Reshaping a nanobody against Photobacterium aphoticum HbO

A binder to this site on the hemoglobin-like protein HbO from Photobacterium aphoticum faces a mixed surface of helices and loops. Aromatic and aliphatic side chains lie beside polar groups, and burying one kind can mean stripping water from the other. Every structure and binding outcome here comes from computation, not experiment.

Target: MQPDFSDISSVIHRDIPAFAPGEQLLQEMGGEQGIATLVEGFYHAMDTLPEAQKIRLLYDEDLTDAKAKLAMFLQAWMAGQTPSSTHTPPEDWTHLTFGMAEKQAWLACMQKALDVQGLDSLFVRYLMVQFTLLAETCRNQP

Starting nanobody: EVQLVESGGGVVQPGGSLRLSCVASRIGYTIQGMAWYRQTPGNQRDWLATIIYFGFTKYADSVKGRFTVSRDNAKNTVYLQMNSLRPEDTALYYCRDMLYGYWGQGTLVTVSS

Folding the sequences together gives this model.
């Protein structure tokens, strides 16, 4: 299924921040502790946002493994490293139904989690662009 | 405006290989995500493959296992390695920037039958 860029192109035109993975980006996130906070907030949002009810069903009731996988991916990526042997942390989702509604719910959870951390607003925009590209790459349904 | 330039097209026999390149020319612009498409006369552009900054890739079923997309961040370049080429792969090949939606001008691939 071909990519849909519409949710990026209308925003990105003005302000692509000059961030790149590496130690500075990891510091902007607040290191491993900042990443852990993001991961906890993301899955908390998934349990609480009405639009996330469907994507929550793609996960086990116990989120321990999912949290660990996302944290490890984010730590490697933000430090500028190649994430472990998997190249796609939502790989477990690509063989499940992940359409536009699931993509938007996933991004809403991420946005909510980032909003409560008090990070620089340009950095949050950079992260949301990256997460939007990731989620669109994983989308397999209209 | 970002200018995307594809190169590497040419004429090849069935079973052959080609590597296409897509380079972004805007100073200060780093490719965040790029997709490859192809088009035959009278048809819509068909999506082939996508790569994003940290290396995630996705492929259309018609090319999976034969085509590989990769990137060289230092050269701000994305590649499409095309193997086991078939006459039906004959097309104009485009790259498209996922952030801005810009298209390149295309590079022609002809697989002789």
């Amino acid at each position: 299924m071909q990519p849909d860029f519409s949710d990026i192109s209308s925003v990105i035109h003005r302000d692509i921040p000059a961030f790149a993975p590496g130690e500075q980006l990891l510091q902007e996130m607040g290191g491993e502790q900042g990443i852990a906070t993001l991961v906890e907030g993301f899955y908390h949002a998934m349990d609480t946002l009405p639009e996330a009810q469907k994507i929550r069903l793609l996960y086990d009731e116990d989120l321990t493994d999912a949290k660990a996988k996302l944290a490890m991916f984010l730590q490697a990526w933000m430090a500028g490293q190649t994430p472990s042997s998997t190249h796609t942390p939502p790989e477990d989702w690509t063989h499940l139904t992940f359409g536009m509604a699931e993509k938007q719910a996933w991004l809403a959870c991420m946005q909510k989690a980032l909003d409560v951390q008090g990070l620089d607003s340009l950095f949050v925009r950079y992260l949301m662009v990256q997460f939007t590209l990731l989620a669109e790459t994983c989308r397999n349904q209209p | 405006e970002v200018q995307l330039v594809e190169s590497g097209g040419g004429v090849v026999q069935p079973g052959g290989s080609l590597r296409l390149s897509c380079v972004a020319s805007r100073i200060g612009y780093t490719i965040q995500g790029m997709a490859w498409y192809r088009q035959t006369p009278g048809n819509q552009r068909d999506w082939l493959a996508t790569i994003i900054y940290f290396g995630f890739t996705k492929y259309a079923d018609s090319v999976k296992g034969r085509f590989t997309v990769s990137r060289d961040n230092a050269k701000n370049t994305v590649y499409l390695q095309m193997n086991s080429l078939r006459p039906e792969d004959t097309a104009l090949y485009y790259c498209r920037d996922m952030l801005y939606g810009y298209w390149g001008q295309g590079t022609l691939v002809t697989v002789s039958s």

Residues are numbered sequentially along each chain, not by an antibody scheme, and belong to the binder unless labelled as the target's. Each variant is compared with the parent sequence, the best design so far.

1. The F54Y+M98R change seems to hurt predicted binding badly. In the parent, F54 in CDR2 rests against target F73, W77 and L134, and M98 in CDR3 against target F5 and L133. The variant cannot be placed reliably, so its contacts are unknown. A hydroxyl and a charge both arrive at nonpolar surfaces, and either could be costly.

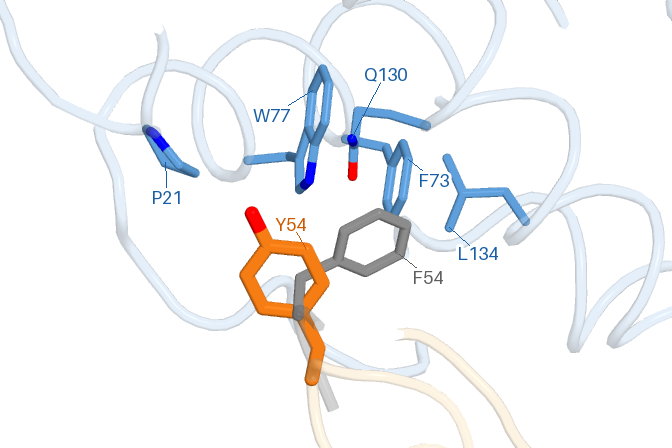
F54Y near target F73, W77 and L134, with the old side chain gray, the new one orange and target residues blue. In every panel, a dashed line is a polar contact in that particular model; the discussion ignores those that don't recur across predictions.

2. Were the binder to take on I52K+F56Y, the predicted result would be a large loss of binding. These CDR2 residues cover hydrophobic ground: I52 touches target L133 and L134, while F56 reaches target F73, T88, P89, P90 and L134. No trustworthy binding geometry emerges. Burying lysine's charge is a plausible cause, though the tyrosine may contribute.

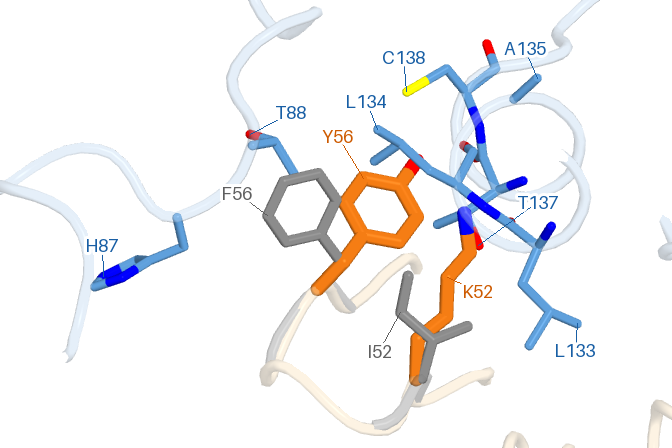
I52K+F56Y laid onto the parent's pose, near target T88, L133 and L134.

3. For Y53L+Y100H, computed binding is higher, and this variant becomes the parent sequence. In CDR2, L53 keeps tyrosine's contact with target P21 and adds target W77. In CDR3, Y100 lay against target I12 and H13, whereas H100 meets target R14 and hydrogen-bonds to the target I16 backbone. The binder shifts, letting Q32 in CDR1 bond to target Y126 and the target F19 backbone. Either mutation could drive the gain.

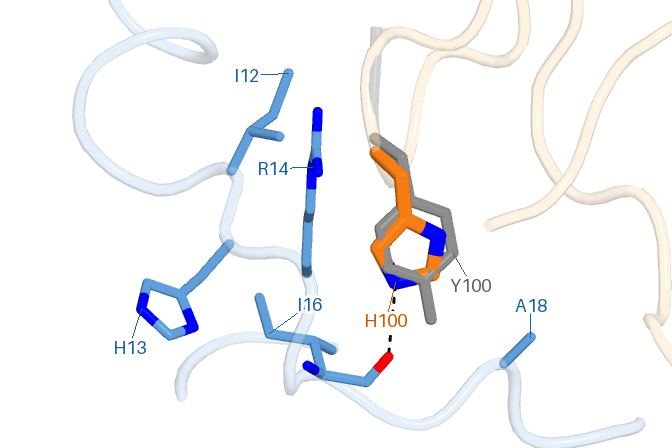
Y100H near target H13, R14 and I16, with the old binder laid onto the new pose.

4. The Y29H+H100F change seems to hurt in the model, so the parent stays. Y29 in CDR1 leaned on target A18, but histidine finds no lasting partner. F100 still touches target R14 but, lacking a polar group, gives up the bond to the target I16 backbone. Q32 also loses its recently gained bonds. Hydrophobic contact alone may not be enough at position 100.

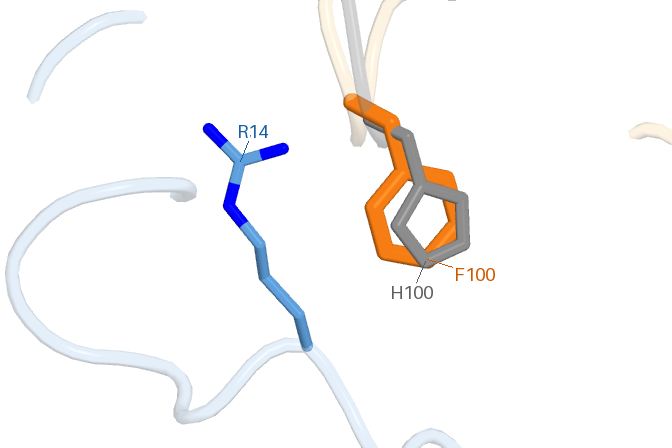
H100F beside target R14, with the old binder laid onto the new pose.

5. Were the binder to take on I52L+Y102W, predicted binding would hardly change, and the parent is retained. Leucine covers target L133 and L134 just as its isomer did. Y102 in CDR3 only grazed target R14, and tryptophan holds no contact. As the binder moves, T50 and F56 reach target T137 while Q32 loses bonds, so gains and losses may cancel.

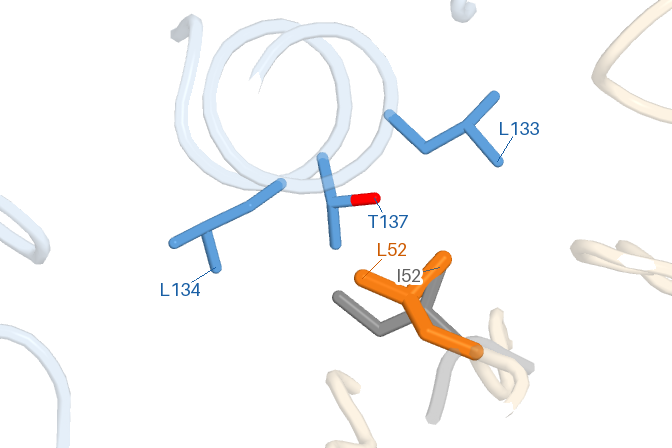
I52L near target L133, L134 and T137.

6. For M98Y+L99V, modelled binding is far lower, and both mutations are dropped. Y98 keeps target F5 but loses target L133. L99, its CDR3 neighbor, spanned target A18, Y126 and V129, while the shorter valine touches only target I16. The ring may be too bulky, or the valine may lack reach.

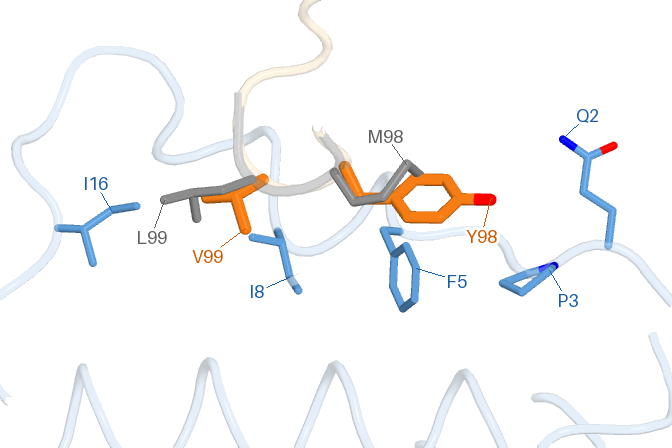
M98Y+L99V near target F5, I8 and I16, with the old binder laid onto the new pose.

7. The Q32W+M98F change seems to hurt predicted binding severely and is discarded. Tryptophan spreads over target I12, Y126, V129, Q130 and L133, but sacrifices glutamine's hydrogen bonds, including one to target Q130. F98, like Y98, keeps target F5 and loses target L133. The binder shifts, and L53 leaves target P21 and W77. A broader contact at one position need not improve the whole interface.

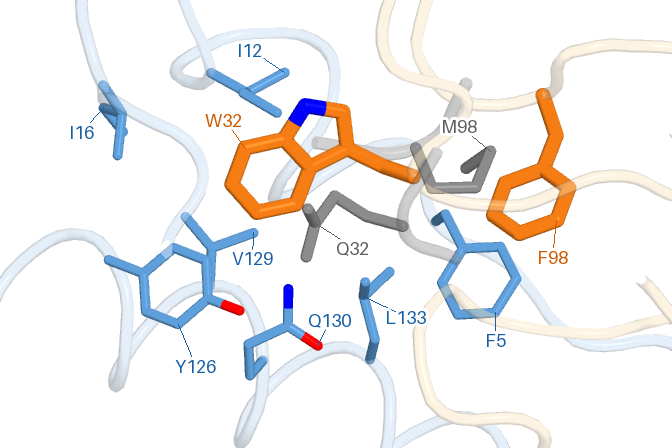
Q32W+M98F near target F5, Y126, Q130 and L133.

8. Were the binder to take on T50P+T57I, a loss of binding would be expected, so the parent stands. These CDR2 threonines only brushed target F5 and T137, respectively. Proline presses more closely against target F5, while isoleucine finds no stable contact. The binder moves and Q32 parts from target Y126. Proline may distort the backbone, though the contacts do not establish a cause.

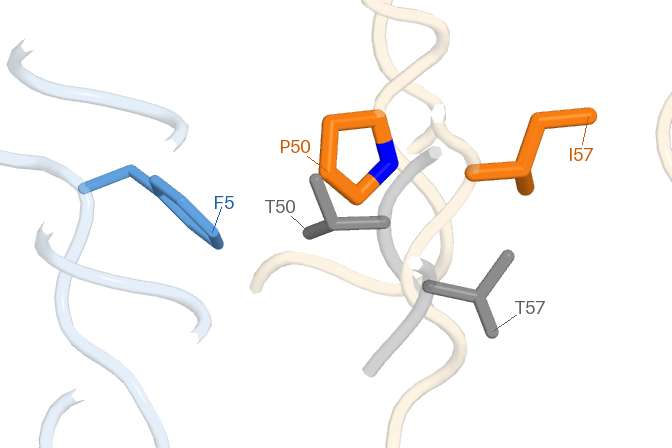
T50P+T57I, shown with target F5.

9. For T30V+L99Q, predicted binding is lower, and neither mutation is kept. In CDR1, valine touches target A20 just as threonine did. Q99 retains target Y126 and hydrogen-bonds to target Q130, but abandons target A18 and V129. The new bond probably does not repay the loss of leucine's hydrophobic fit.

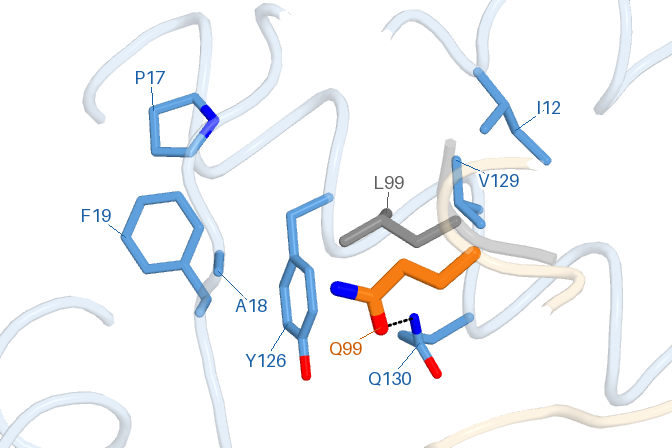
L99Q near target A18, Y126, V129 and Q130.

10. The I52T+M98L change seems to help in the prediction, giving a new parent sequence. T52 keeps target L133 and trades target L134 for T137, so a small, partly polar residue is acceptable here. L98 preserves both of methionine's partners, target F5 and L133, and L53 gains target Q130. Leucine may supply the same nonpolar contact with less flexibility to lose, but its effect cannot be separated from threonine's.

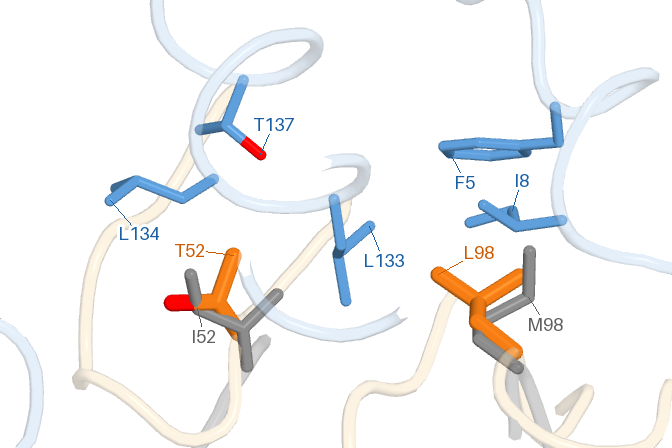
I52T+M98L near target F5, L133, L134 and T137.

11. Were the binder to take on Q32N+F54W, the computed result would be improved binding, and both mutations are carried forward. The shorter N32 keeps the hydrogen bond to target Q130 while releasing target A18, F19 and Y126. W54 holds target F73, W77, Q130 and L134 but drops target F131. K58 in CDR2 gains a salt bridge to target E136, though it also nears the positive target R139. The larger ring or the salt bridge may help, but the contacts give no clear explanation.

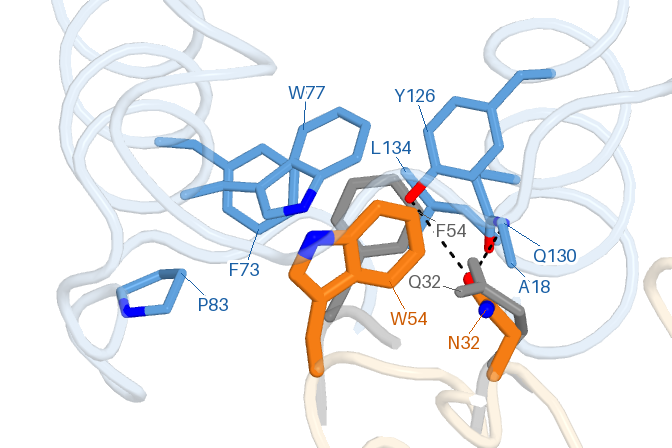
Q32N+F54W near target F73, W77, Q130 and L134.

12. For G28N+H100Q, modelled binding is higher, and the parent sequence adopts both. Position 28 in CDR1 has no persistent target contact before or after. Q100 keeps target R14 and the bond to the target I16 backbone, gains target H13, and loses target A18 and a main-chain bond to target R14. L99 now forms a backbone-to-backbone bond with target H13, and Y29 regains target A18. The flexible amide may seat CDR3 better, although N28 could act indirectly.

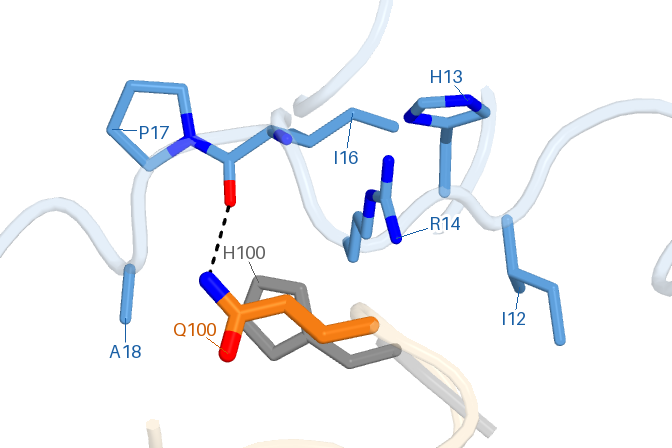
H100Q near target H13, R14 and I16.

13. The T52S+L99I change seems to hurt computed binding greatly and is not kept. Serine lacks threonine's methyl group and loses target L133. I99 retains only target V129, giving up target I16, A18 and Y126 and the backbone bond to target H13. Isoleucine, like valine, branches close to the backbone, which may fit this spot poorly. Either loss could matter.

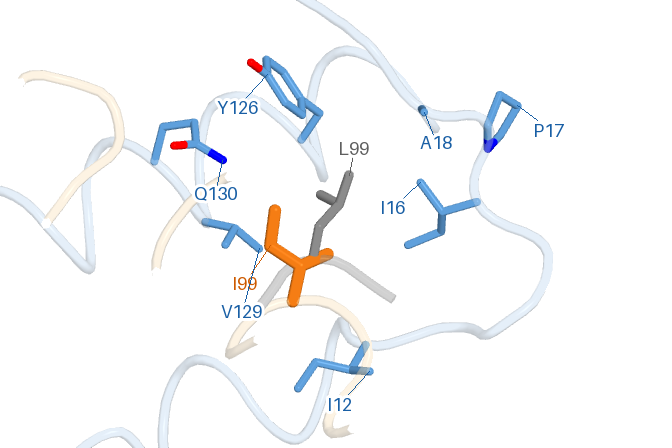
L99I near target I16, A18, Y126 and V129.

14. Were the binder to take on N32V+Y102Q, predicted binding would fall sharply, so the parent remains. Valine touches target L133, but its side chain cannot hydrogen-bond to target Q130. Q102 loses the contact that tyrosine now makes with target R14. The binder shifts, and K58 loses its bond to the target E136 backbone. As with Q32W, removing the amide at position 32 is a likely contributor.

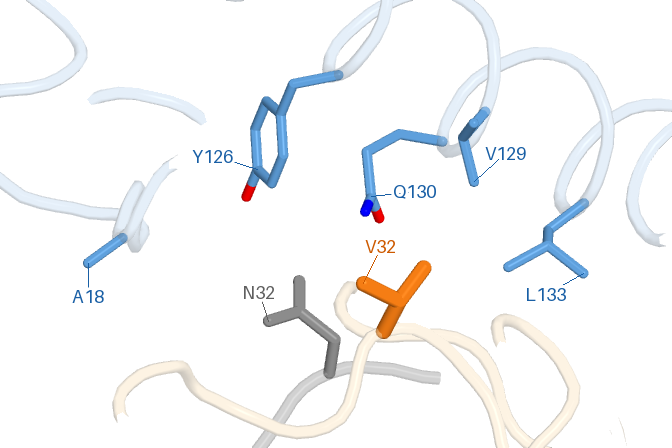
N32V near target Y126, Q130 and L133.

15. For F56L+K58N, expected binding is lower, and the parent is unchanged. Leucine leaves the patch formed by target F73, T88, P90 and L134 and touches only target T137. The short, neutral N58 merely skims the target, forfeiting the salt bridge to target E136 and bonds to the target E136 and R139 backbones. Relief from the like charge of target R139 apparently does not compensate.

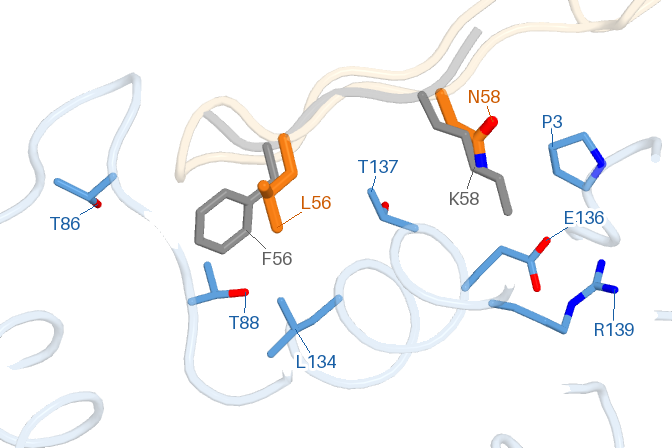
F56L+K58N near target T88, L134, E136 and R139.

The best design overall is variant 12, which carries G28N+Q32N+I52T+Y53L+F54W+M98L+Y100Q relative to the start. It is predicted to bind far better than the starting nanobody, with a confidently modelled interface.

Final sequence: EVQLVESGGGVVQPGGSLRLSCVASRINYTINGMAWYRQTPGNQRDWLATITLWGFTKYADSVKGRFTVSRDNAKNTVYLQMNSLRPEDTALYYCRDLLQGYWGQGTLVTVSS

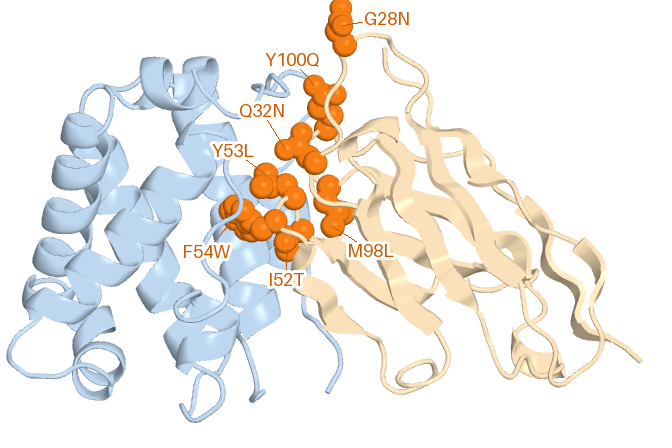
The final complex, with the target pale blue, the binder pale orange and the side chains that differ from the start as orange spheres.

Because mutations come in pairs, single-position preferences remain inferences. The predictions favor a hydrophobic center, with W54 and F56 covering the patch around target F73 and L134, and L53 against target W77. Target L133 suits leucine at 98 and a medium-sized, uncharged residue such as threonine at 52. Leucine at 99 fits among target I16, A18, Y126 and V129.

Around that center, the predictions favor polar anchors: an amide at 32 for target Q130, a hydrogen-bond donor such as glutamine at 100 for the target I16 backbone, and lysine at 58 for target E136. They argue against charge at 52 or 98, aromatic rings at 98, serine at 52, replacing L99 or F56, and exchanging those polar anchors for hydrophobic bulk.